# Editing a nanobody against a UspA domain protein

How do you grip a surface where greasy side chains sit among charged ones? The target is a UspA domain-containing protein from Chloroflexota, possibly one domain of it. At this site, a helix presents methionines among acidic and polar residues, and a neighbouring strand adds a lysine. A binder has to cover the greasy parts without stranding polar groups that would otherwise be in water.

Target: MSERILIPLDGSRSSEAAIYQVMNLLCDIKPTETTEIVLLEVIKPLVKHIPVEGGVVDISGEEDELEMMKDNACQYLKETTGKLKLMGVGVSCEVIVSQNGESTADTIIRAEKELNGNLVVMSLPEKHGLKHWTAHHMAETVLDKGSVPVIMVSAHN

Starting nanobody: QVQLVESGGGLVQAGGSLRLSCAASGSITRIFRMGWYRQAPGKQRELVAAINIGGRTKYADSVKGRFTISRDNAKNTVYLQMNSLKPGDTAVYYCNLIASVDGDPEDYWGQGTQVTVSS

The predicted pose of the binder on its target:
């Protein structure tokens, strides 16, 4: 496999902007016959915050809870893969579960190695605000601490 | 903000039925899972039933065959049909939602609705 393009998605329209930029790129250049697009979603295990008298008790989410979340992500990614089938390149999907203490950025960086990624394409929201700052920081972390090039694209939102 | 509105609880005779509903509202970007937990006096809160957006369900062993969870995605509402109720089903029933508002998924809880099953 000589070219694997990783596209992290979270179900939002802004994250999906990266798909259209990759499609545009492939239209402008002739992909190799071994070019593959991997759509990936990071799922973080939950800490449940159960209200009790006098406060909140934090407990780890159950394993079947995590499996239901992974199943939802897998369904989303497979449905989204259909948008890319017409491009004539290989398309696959991967759900990656964060390990203890990993941020979403750390999990994407780990996925670069595990999936043999060559390039990451991420989108940033165009507007200011908490969502923009958080997405920008994540993308900067993946670029700075990761092992592969990162293309950051503006979301049309 | 996320709001969960529970309804359908009450007092019922053993062998009877109740239908609980929980409607989720607010600035919700993505729903991953909805479900019901219950807590009887002096006991820990336990899962009763859950359903994800794709329709996959999970039930506690103690309610299998008697309770049915379902959802209406258009209304962001989950239902719990409780049949063949037993005194041991007496508890406060809490709606639970796993959803994203503006970041990573988090869990949210309703205020609870009392279900009392008399013999």
């Amino acid at each position: 496999m000589s070219e694997r393009i990783l596209i992290p998605l979270d179900g939002s329209r802004s994250s999906e902007a990266a798909i259209y930029q990759v499609m545009n790129l492939l239209c402008d250049i002739k992909p190799t016959e071994t070019t593959e697009i991997v759509l990936l979603e990071v799922i973080k295990p939950l800490v449940k915050h159960i209200p009790v008298e006098g406060g909140v008790v934090d407990i780890s989410g159950e394993e079947d809870e995590l499996e239901m979340m992974k199943d939802n992500a897998c369904q989303y990614l497979k449905e989204t893969t259909g948008k890319l089938k017409l491009m004539g390149v290989g398309v696959s999907c991967e759900v990656i579960v964060s390990q203890n203490g990993e941020s979403t950025a750390d999990t994407i960086i780990r996925a670069e190695k595990e999936l043999n990624g060559n390039l990451v394409v991420m989108s940033l929201p165009e507007k200011h605000g908490l969502k923009h700052w958080t997405a920008h920081h994540m993308a900067e972390t993946v670029l700075d601490k990761g092992s592969v090039p990162v293309i950051m694209v503006s979301a049309h939102n | 903000q996320v709001q969960l509105v529970e309804s359908g609880g009450g007092l019922v005779q053993a062998g009877g039925s109740l239908r609980l509903s929980c409607a989720a509202s607010g600035s919700i970007t993505r729903i991953f899972r909805m479900g019901w937990y219950r807590q009887a006096p002096g006991k820990q809160r336990e899962l009763v039933a859950a359903i994800n957006i794709g329709g996959r369900t999970k039930y506690a062993d103690s309610v299998k065959g008697r309770f049915t969870i379902s959802r209406d995605n258009a209304k962001n509402t989950v239902y719990l049909q409780m049949n063949s109720l037993k005194p041991g089903d007496t508890a406060v029933y809490y709606c639970n939602l796993i959803a994203s508002v503006d970041g990573d998924p988090e869990d949210y809880w309703g205020q609870g609705t009392q279900v009392t099953v008399s013999s």

All structures and binding outcomes here come from computer models rather than measurements. Numbering runs sequentially along each chain, without an antibody scheme. Each mutant is made from, and compared with, the best design so far, called the parent.

## I98A

Binder Ile98, in CDR3, rests against target Leu46, Glu65 and Met69. Would I98A be a step backward?

Result: Yes, predicted binding worsens sharply.

The model finds no reliable placement for this mutant, so there are no new contacts to read. Alanine probably leaves a greasy patch uncovered. The starting design remains the parent.

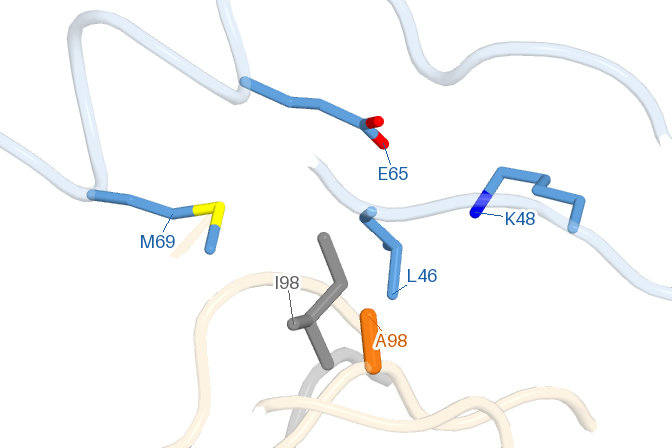
I98A near target Leu46, Lys48, Glu65 and Met69, with the old side chain gray, the new one orange and target residues blue. Each close-up shows one of several predicted models, with close polar atoms joined by dashes; only those that persist from model to model count as bonds in the text.

## I53S

In CDR2, binder Ile53 leans on target Asn72. What is I53S likely to do to binding?

Result: It is predicted to enhance it.

Ser53 hydrogen-bonds to Asn72. A small hydroxyl plausibly suits that polar amide better than a branched hydrocarbon does. This mutant becomes the parent.

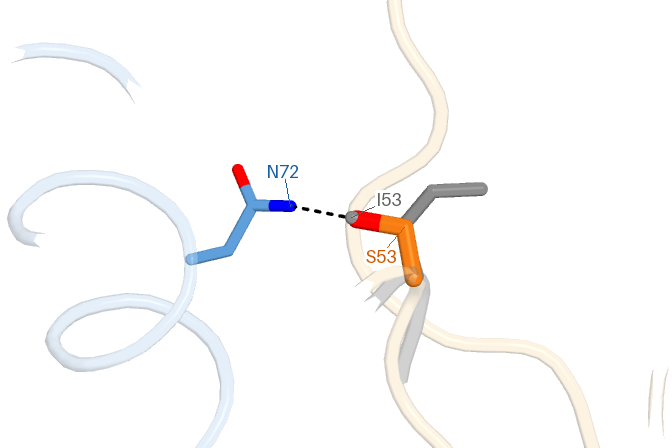
I53S beside target Asn72.

## R30S

Binder Arg30, in CDR1, forms a salt bridge with target Glu41, hydrogen-bonds to Asn72 and the Asp10 backbone, and lies against Tyr76. Is binding preserved in the R30S mutant?

Result: No, it is predicted to fall steeply.

No dependable bound arrangement emerges. Serine has neither arginine's reach nor its charge, so it presumably cannot tie those target residues together. The parent stays.

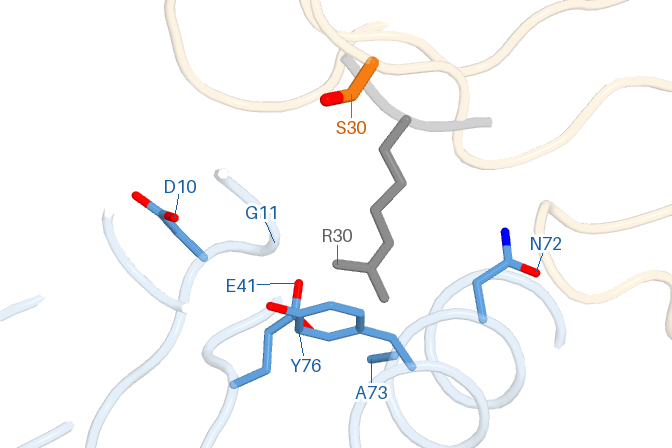
R30S with target Asp10, Glu41, Asn72 and Tyr76.

## R30K, F32Y and G54S

Binder Arg30 again changes, along with Phe32, which sits against target Met69 and Asn72, and CDR2's Gly54, which grazes target Gln75. What is the expected outcome of the three edits?

Result: Much weaker predicted binding.

Lys30 keeps target Glu41 and Tyr76 but loses the hydrogen bonds to Asp10 and Asn72. Tyr32 bonds to Glu41 and touches Ile43 and Met69, while Ser54 bonds to Asp71 and meets Gln75. Losing arginine's forked, hydrogen-bonding tip may matter, but no edit can be blamed individually. None is kept.

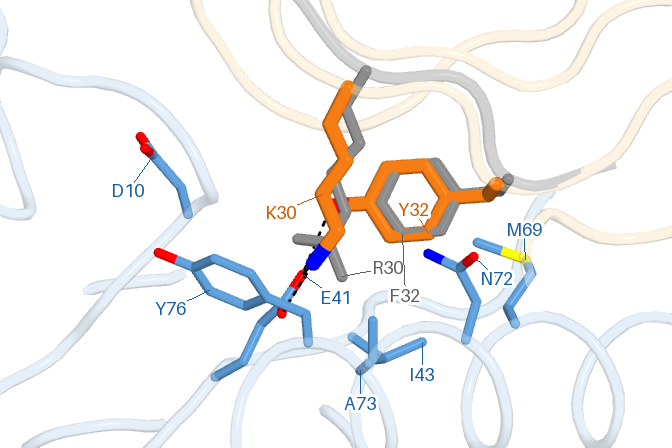
R30K and F32Y with target Asp10, Glu41, Ile43, Met69, Asn72 and Tyr76.

## S53G, T57I and V101L

Binder Ser53 hydrogen-bonds to target Asn72, Thr57 in CDR2 brushes target Met68, and Val101 in CDR3 has no lasting contact. In what direction, if any, would these edits move binding?

Result: Predicted binding stays about where it is.

Gly53 bonds to Asn72 through its backbone, which may substitute for the hydroxyl. Ile57 and Leu101 remain as peripheral as the residues they replace. The parent is retained.

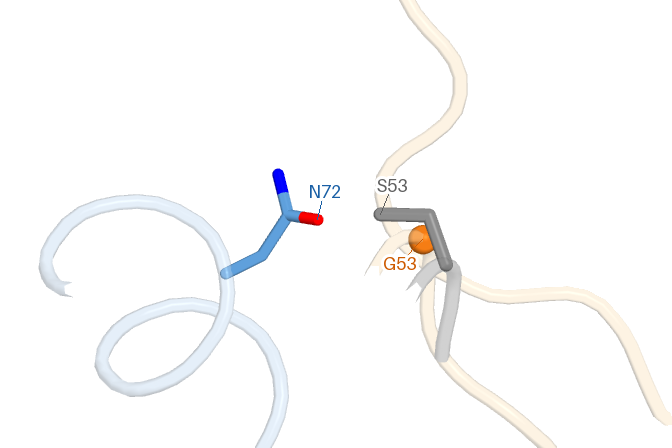
S53G beside target Asn72.

## F32L

Leucine replaces binder Phe32, the CDR1 ring against target Met69 and Asn72. Is F32L worth synthesizing, going by its predicted binding?

Result: No, it is predicted to bind worse.

Leu32 touches target Met68 and Met69 but leaves Asn72, and binder Arg30 slips off target Tyr76. Being hydrophobic seems insufficient here; the flat ring may also support its neighbours. Phe32 stays.

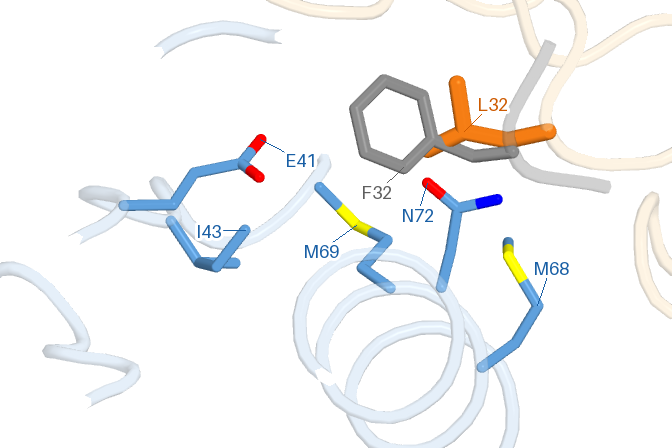
F32L with target Met68, Met69 and Asn72.

## F32K

Binder Phe32, with the same Met69 and Asn72 contacts on the target, now becomes lysine. Would F32K set the binder back?

Result: Yes, by a large predicted margin.

Lys32 forms a salt bridge with target Glu41 but abandons both original contacts. Binder Pro105 also leaves Met69. An exposed charge pair probably cannot repay the lost cover over the methionine, and the edit is dropped.

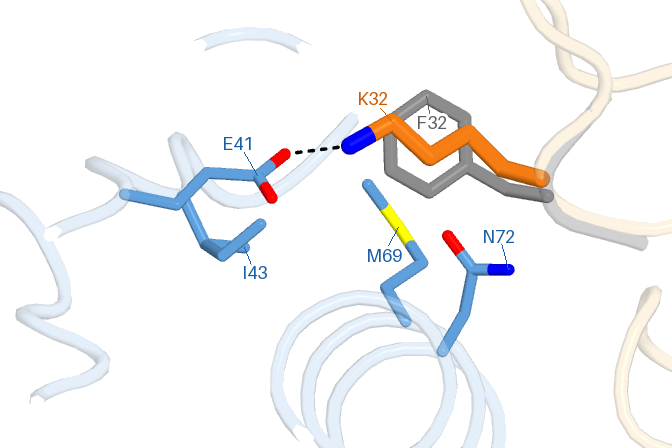
F32K with target Glu41, Met69 and Asn72.

## N52G

Binder Asn52, in CDR2, hydrogen-bonds to target Asp71 and the Met68 backbone. What is N52G likely to do to binding?

Result: It is expected to strengthen it.

Gly52 only skims Met68, but binder Arg56 gains a salt bridge with target Asp71. Meanwhile, binder Ile98 loses target Met69, and binder Asp104 loses its salt bridge to target Lys44. Removing the side chain may let CDR2 settle more comfortably against the helix. This is the new parent.

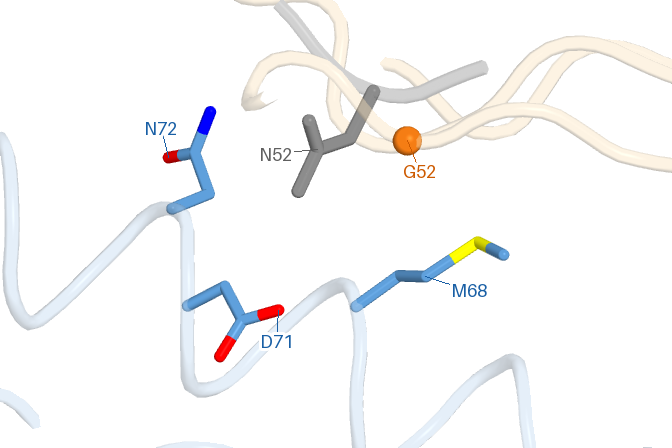
N52G with target Met68, Asp71 and Asn72.

## R33F

Binder Arg33, in CDR1, forms salt bridges with target Asp64 and Glu65 and lies along Glu65 and Met68, but is close to the like-charged Lys48. Does binding survive R33F?

Result: Yes, it is essentially preserved in the model.

Phe33 covers target Leu46, Glu65, Met68 and Met69. Binder Tyr37 gains a hydrogen bond to target Lys48, and binder Lys58 pairs with target Asp64. Better packing and relief from repulsion may roughly offset arginine's lost salt bridges. The parent stands.

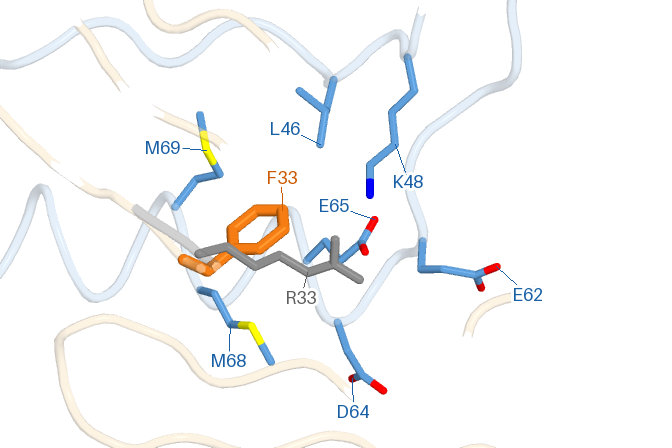
R33F with target Leu46, Lys48, Asp64, Glu65, Met68 and Met69.

## I31Y

Binder Ile31, in CDR1, hydrogen-bonds to target Asn72 through its backbone. What should we expect from I31Y?

Result: Greatly diminished binding is predicted.

The nanobody adopts a different pose, with Tyr31 against target Ile43, Met69 and Asn72 and bonded to Asn72 and the Ala73 backbone. The bulky ring may not fit the original arrangement, so its new contacts come at the expense of the overall fit. Ile31 stays.

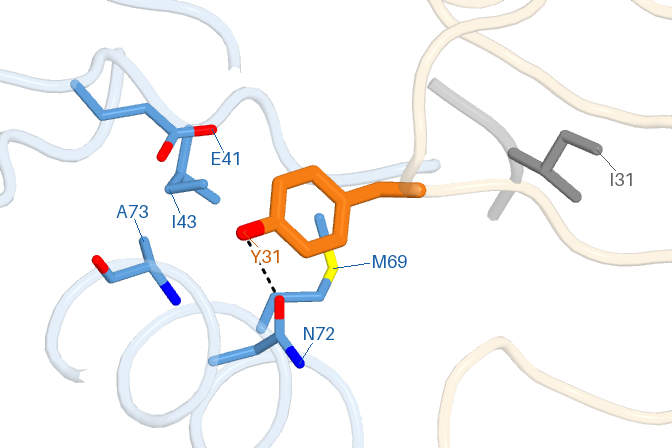
I31Y with target Ile43, Met69, Asn72 and Ala73, the old binder laid onto the new pose.

## R33N, R56S and E106T

Binder Arg33 pairs with target Asp64 and Glu65. Arg56, in CDR2, pairs with target Asp71 and lies against Glu67 and Met68, while Glu106, in CDR3, grazes target His49. Which way, if any, would these edits move binding?

Result: Neither way; the prediction hardly shifts.

Asn33 bonds to the target's Glu65 backbone and touches Met68, while Ser56 and Thr106 make only glancing contact. Binder Tyr37 and Lys58 again pick up target Lys48 and Asp64, respectively, perhaps compensating for the lost salt bridges. The edits are not carried forward.

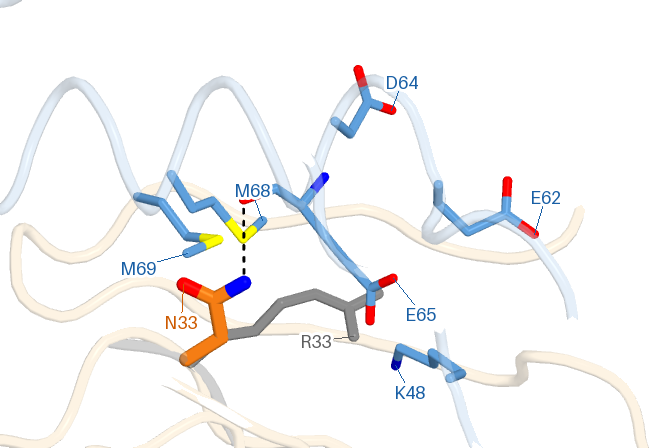
R33N with target Lys48, Asp64, Glu65 and Met68.

## T57S

Binder Thr57 makes only slight contact with target Met68. Is T57S worth making if the goal is higher predicted affinity?

Result: Probably not; predicted binding looks unchanged.

Ser57 is just as marginal, suggesting that threonine's methyl group contributes little. Binder Asp102 loses a backbone hydrogen bond to target Lys131 without evident cost. The parent is unchanged.

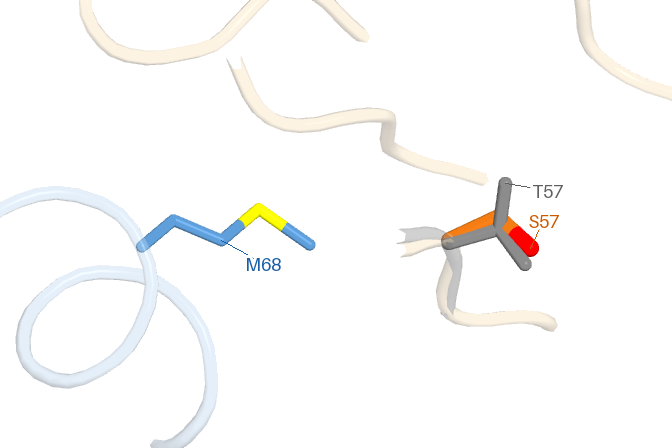
T57S beside target Met68.

## R33Y, T57S and I98A

Binder Arg33 sits between the target's acidic Asp64 and Glu65 and its basic Lys48. Thr57 skims target Met68, and Ile98 now touches target Leu46 and Glu65. Would this combination be a step backward?

Result: No, it is a predicted step forward.

Tyr33 hydrogen-bonds to target Lys48 and covers Glu65, Met68 and Met69. Ser57 stays peripheral, and Ala98 just reaches Leu46. Binder Ala50 gains target Met68, and binder Lys58 pairs with target Asp64.

I98A was very damaging in the starting design, but here tyrosine may take over the greasy surface while alanine makes room. T57S alone made little difference, and the other two edits are not separated on this parent. All three pass into the new parent.

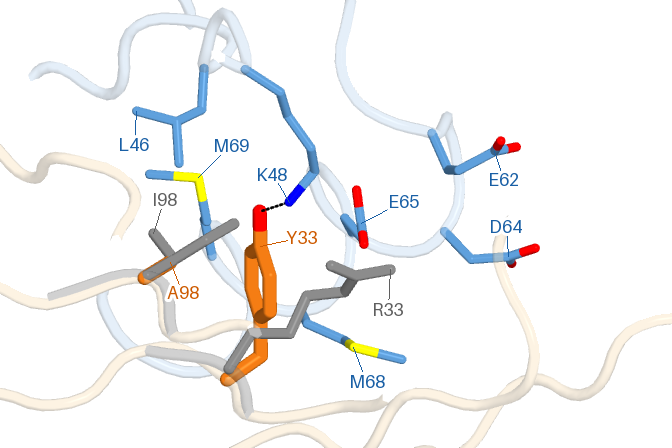
R33Y and I98A with target Leu46, Lys48, Glu65, Met68 and Met69.

## A50S

Binder Ala50, in CDR2, rests on target Met68. What is A50S likely to do to binding?

Result: Likely nothing, according to the prediction.

Ser50 keeps Met68 and adds packing and a hydrogen bond with target Glu65. That bond may merely repay the cost of taking the hydroxyl out of water. Ala50 stays.

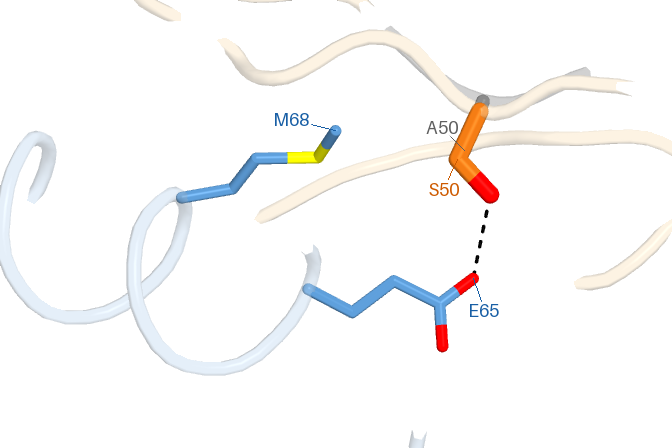
A50S with target Glu65 and Met68.

## F32H

Histidine replaces binder Phe32 against target Met69 and Asn72. Is binding preserved with F32H?

Result: No, the model predicts a reduction.

His32 keeps both contacts and adds a hydrogen bond to Asn72, so the contacts alone do not explain the loss. A smaller, more polar ring may be a poorer partner for methionine. The parent keeps Phe32.

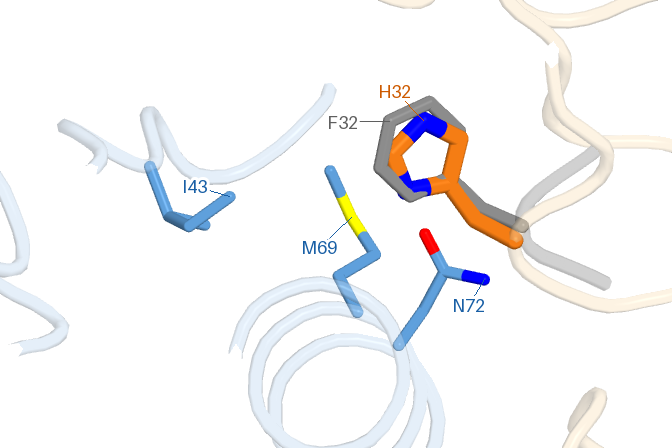
F32H with target Ile43, Met69 and Asn72.

## G52I

Binder Gly52 lies just within reach of target Met68. What is the expected outcome of G52I?

Result: Far weaker binding is expected.

Ile52 presses on target Met68, Asp71 and Asn72. Binder Ser53 loses its bond to Asn72, and binder Arg56 leaves target Glu67. Since glycine also outperformed asparagine, bulk here probably wedges CDR2 out of position. Gly52 stays.

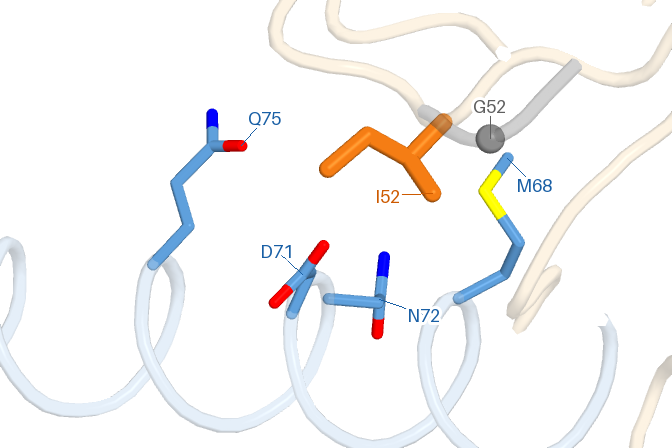
G52I with target Met68, Asp71, Asn72 and Gln75.

## Y33K

Binder Tyr33 bonds to target Lys48 and covers Glu65, Met68 and Met69. In what direction, if any, would Y33K move binding?

Result: Steeply downward, by prediction.

Lys33 pairs with target Glu65 and still touches Met68, but loses Met69 and brings positive charge near Lys48. Binder Tyr37 loses its bond to Glu65. Arginine was tolerated here alongside binder Ile98, so the missing ring may matter especially with Ala98. The edit is dropped.

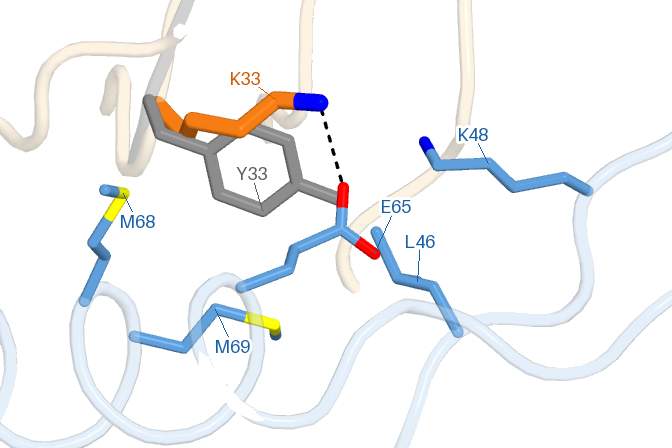
Y33K with target Lys48, Glu65, Met68 and Met69.

## The best design

The best design carries R33Y, N52G, I53S, T57S and I98A. It is predicted to bind far better than the start, with a confidently modelled interface.

Final nanobody: QVQLVESGGGLVQAGGSLRLSCAASGSITRIFYMGWYRQAPGKQRELVAAIGSGGRSKYADSVKGRFTISRDNAKNTVYLQMNSLKPGDTAVYYCNLAASVDGDPEDYWGQGTQVTVSS

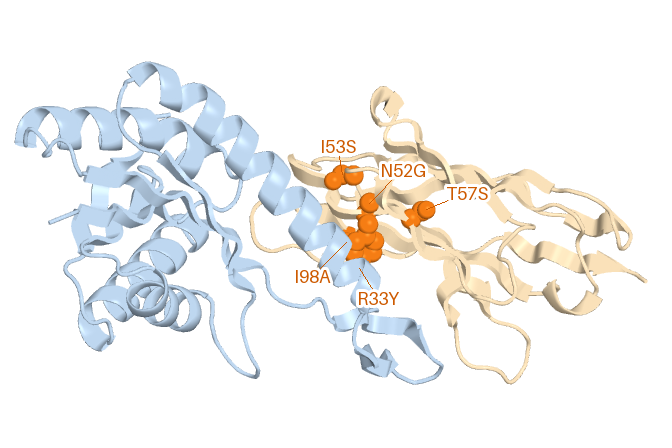
The final complex, with the target pale blue, the binder pale orange and side chains that differ from the start as orange spheres.

## What this target wants

The predictions favor a binder that covers target Met68 and Met69 and meets the polar groups around them. In CDR1, that means Arg30 reaching target Asp10, Glu41, Asn72 and Tyr76, and Phe32 against Met69, where leucine, histidine and lysine all fare worse. Binder Tyr33, accompanied by Ala98, covers the methionines and bonds to target Lys48.

In CDR2, the models prefer small residues: glycine at 52 and a compact hydrogen-bonding partner for target Asn72 at 53. Binder positions 50 and 57 tolerate serine. Binder Asn96, Asp107 and Trp109 also engage the target strand around Lys48, though they were never varied.

The predictions argue against shortening binder Arg30, adding bulk at 31 or 52, trading the rings at 32 or 33 for lysine, and trimming Ile98 with nothing to fill its place. An extra hydrogen bond or salt bridge is no guarantee of better predicted binding, especially when it displaces good packing.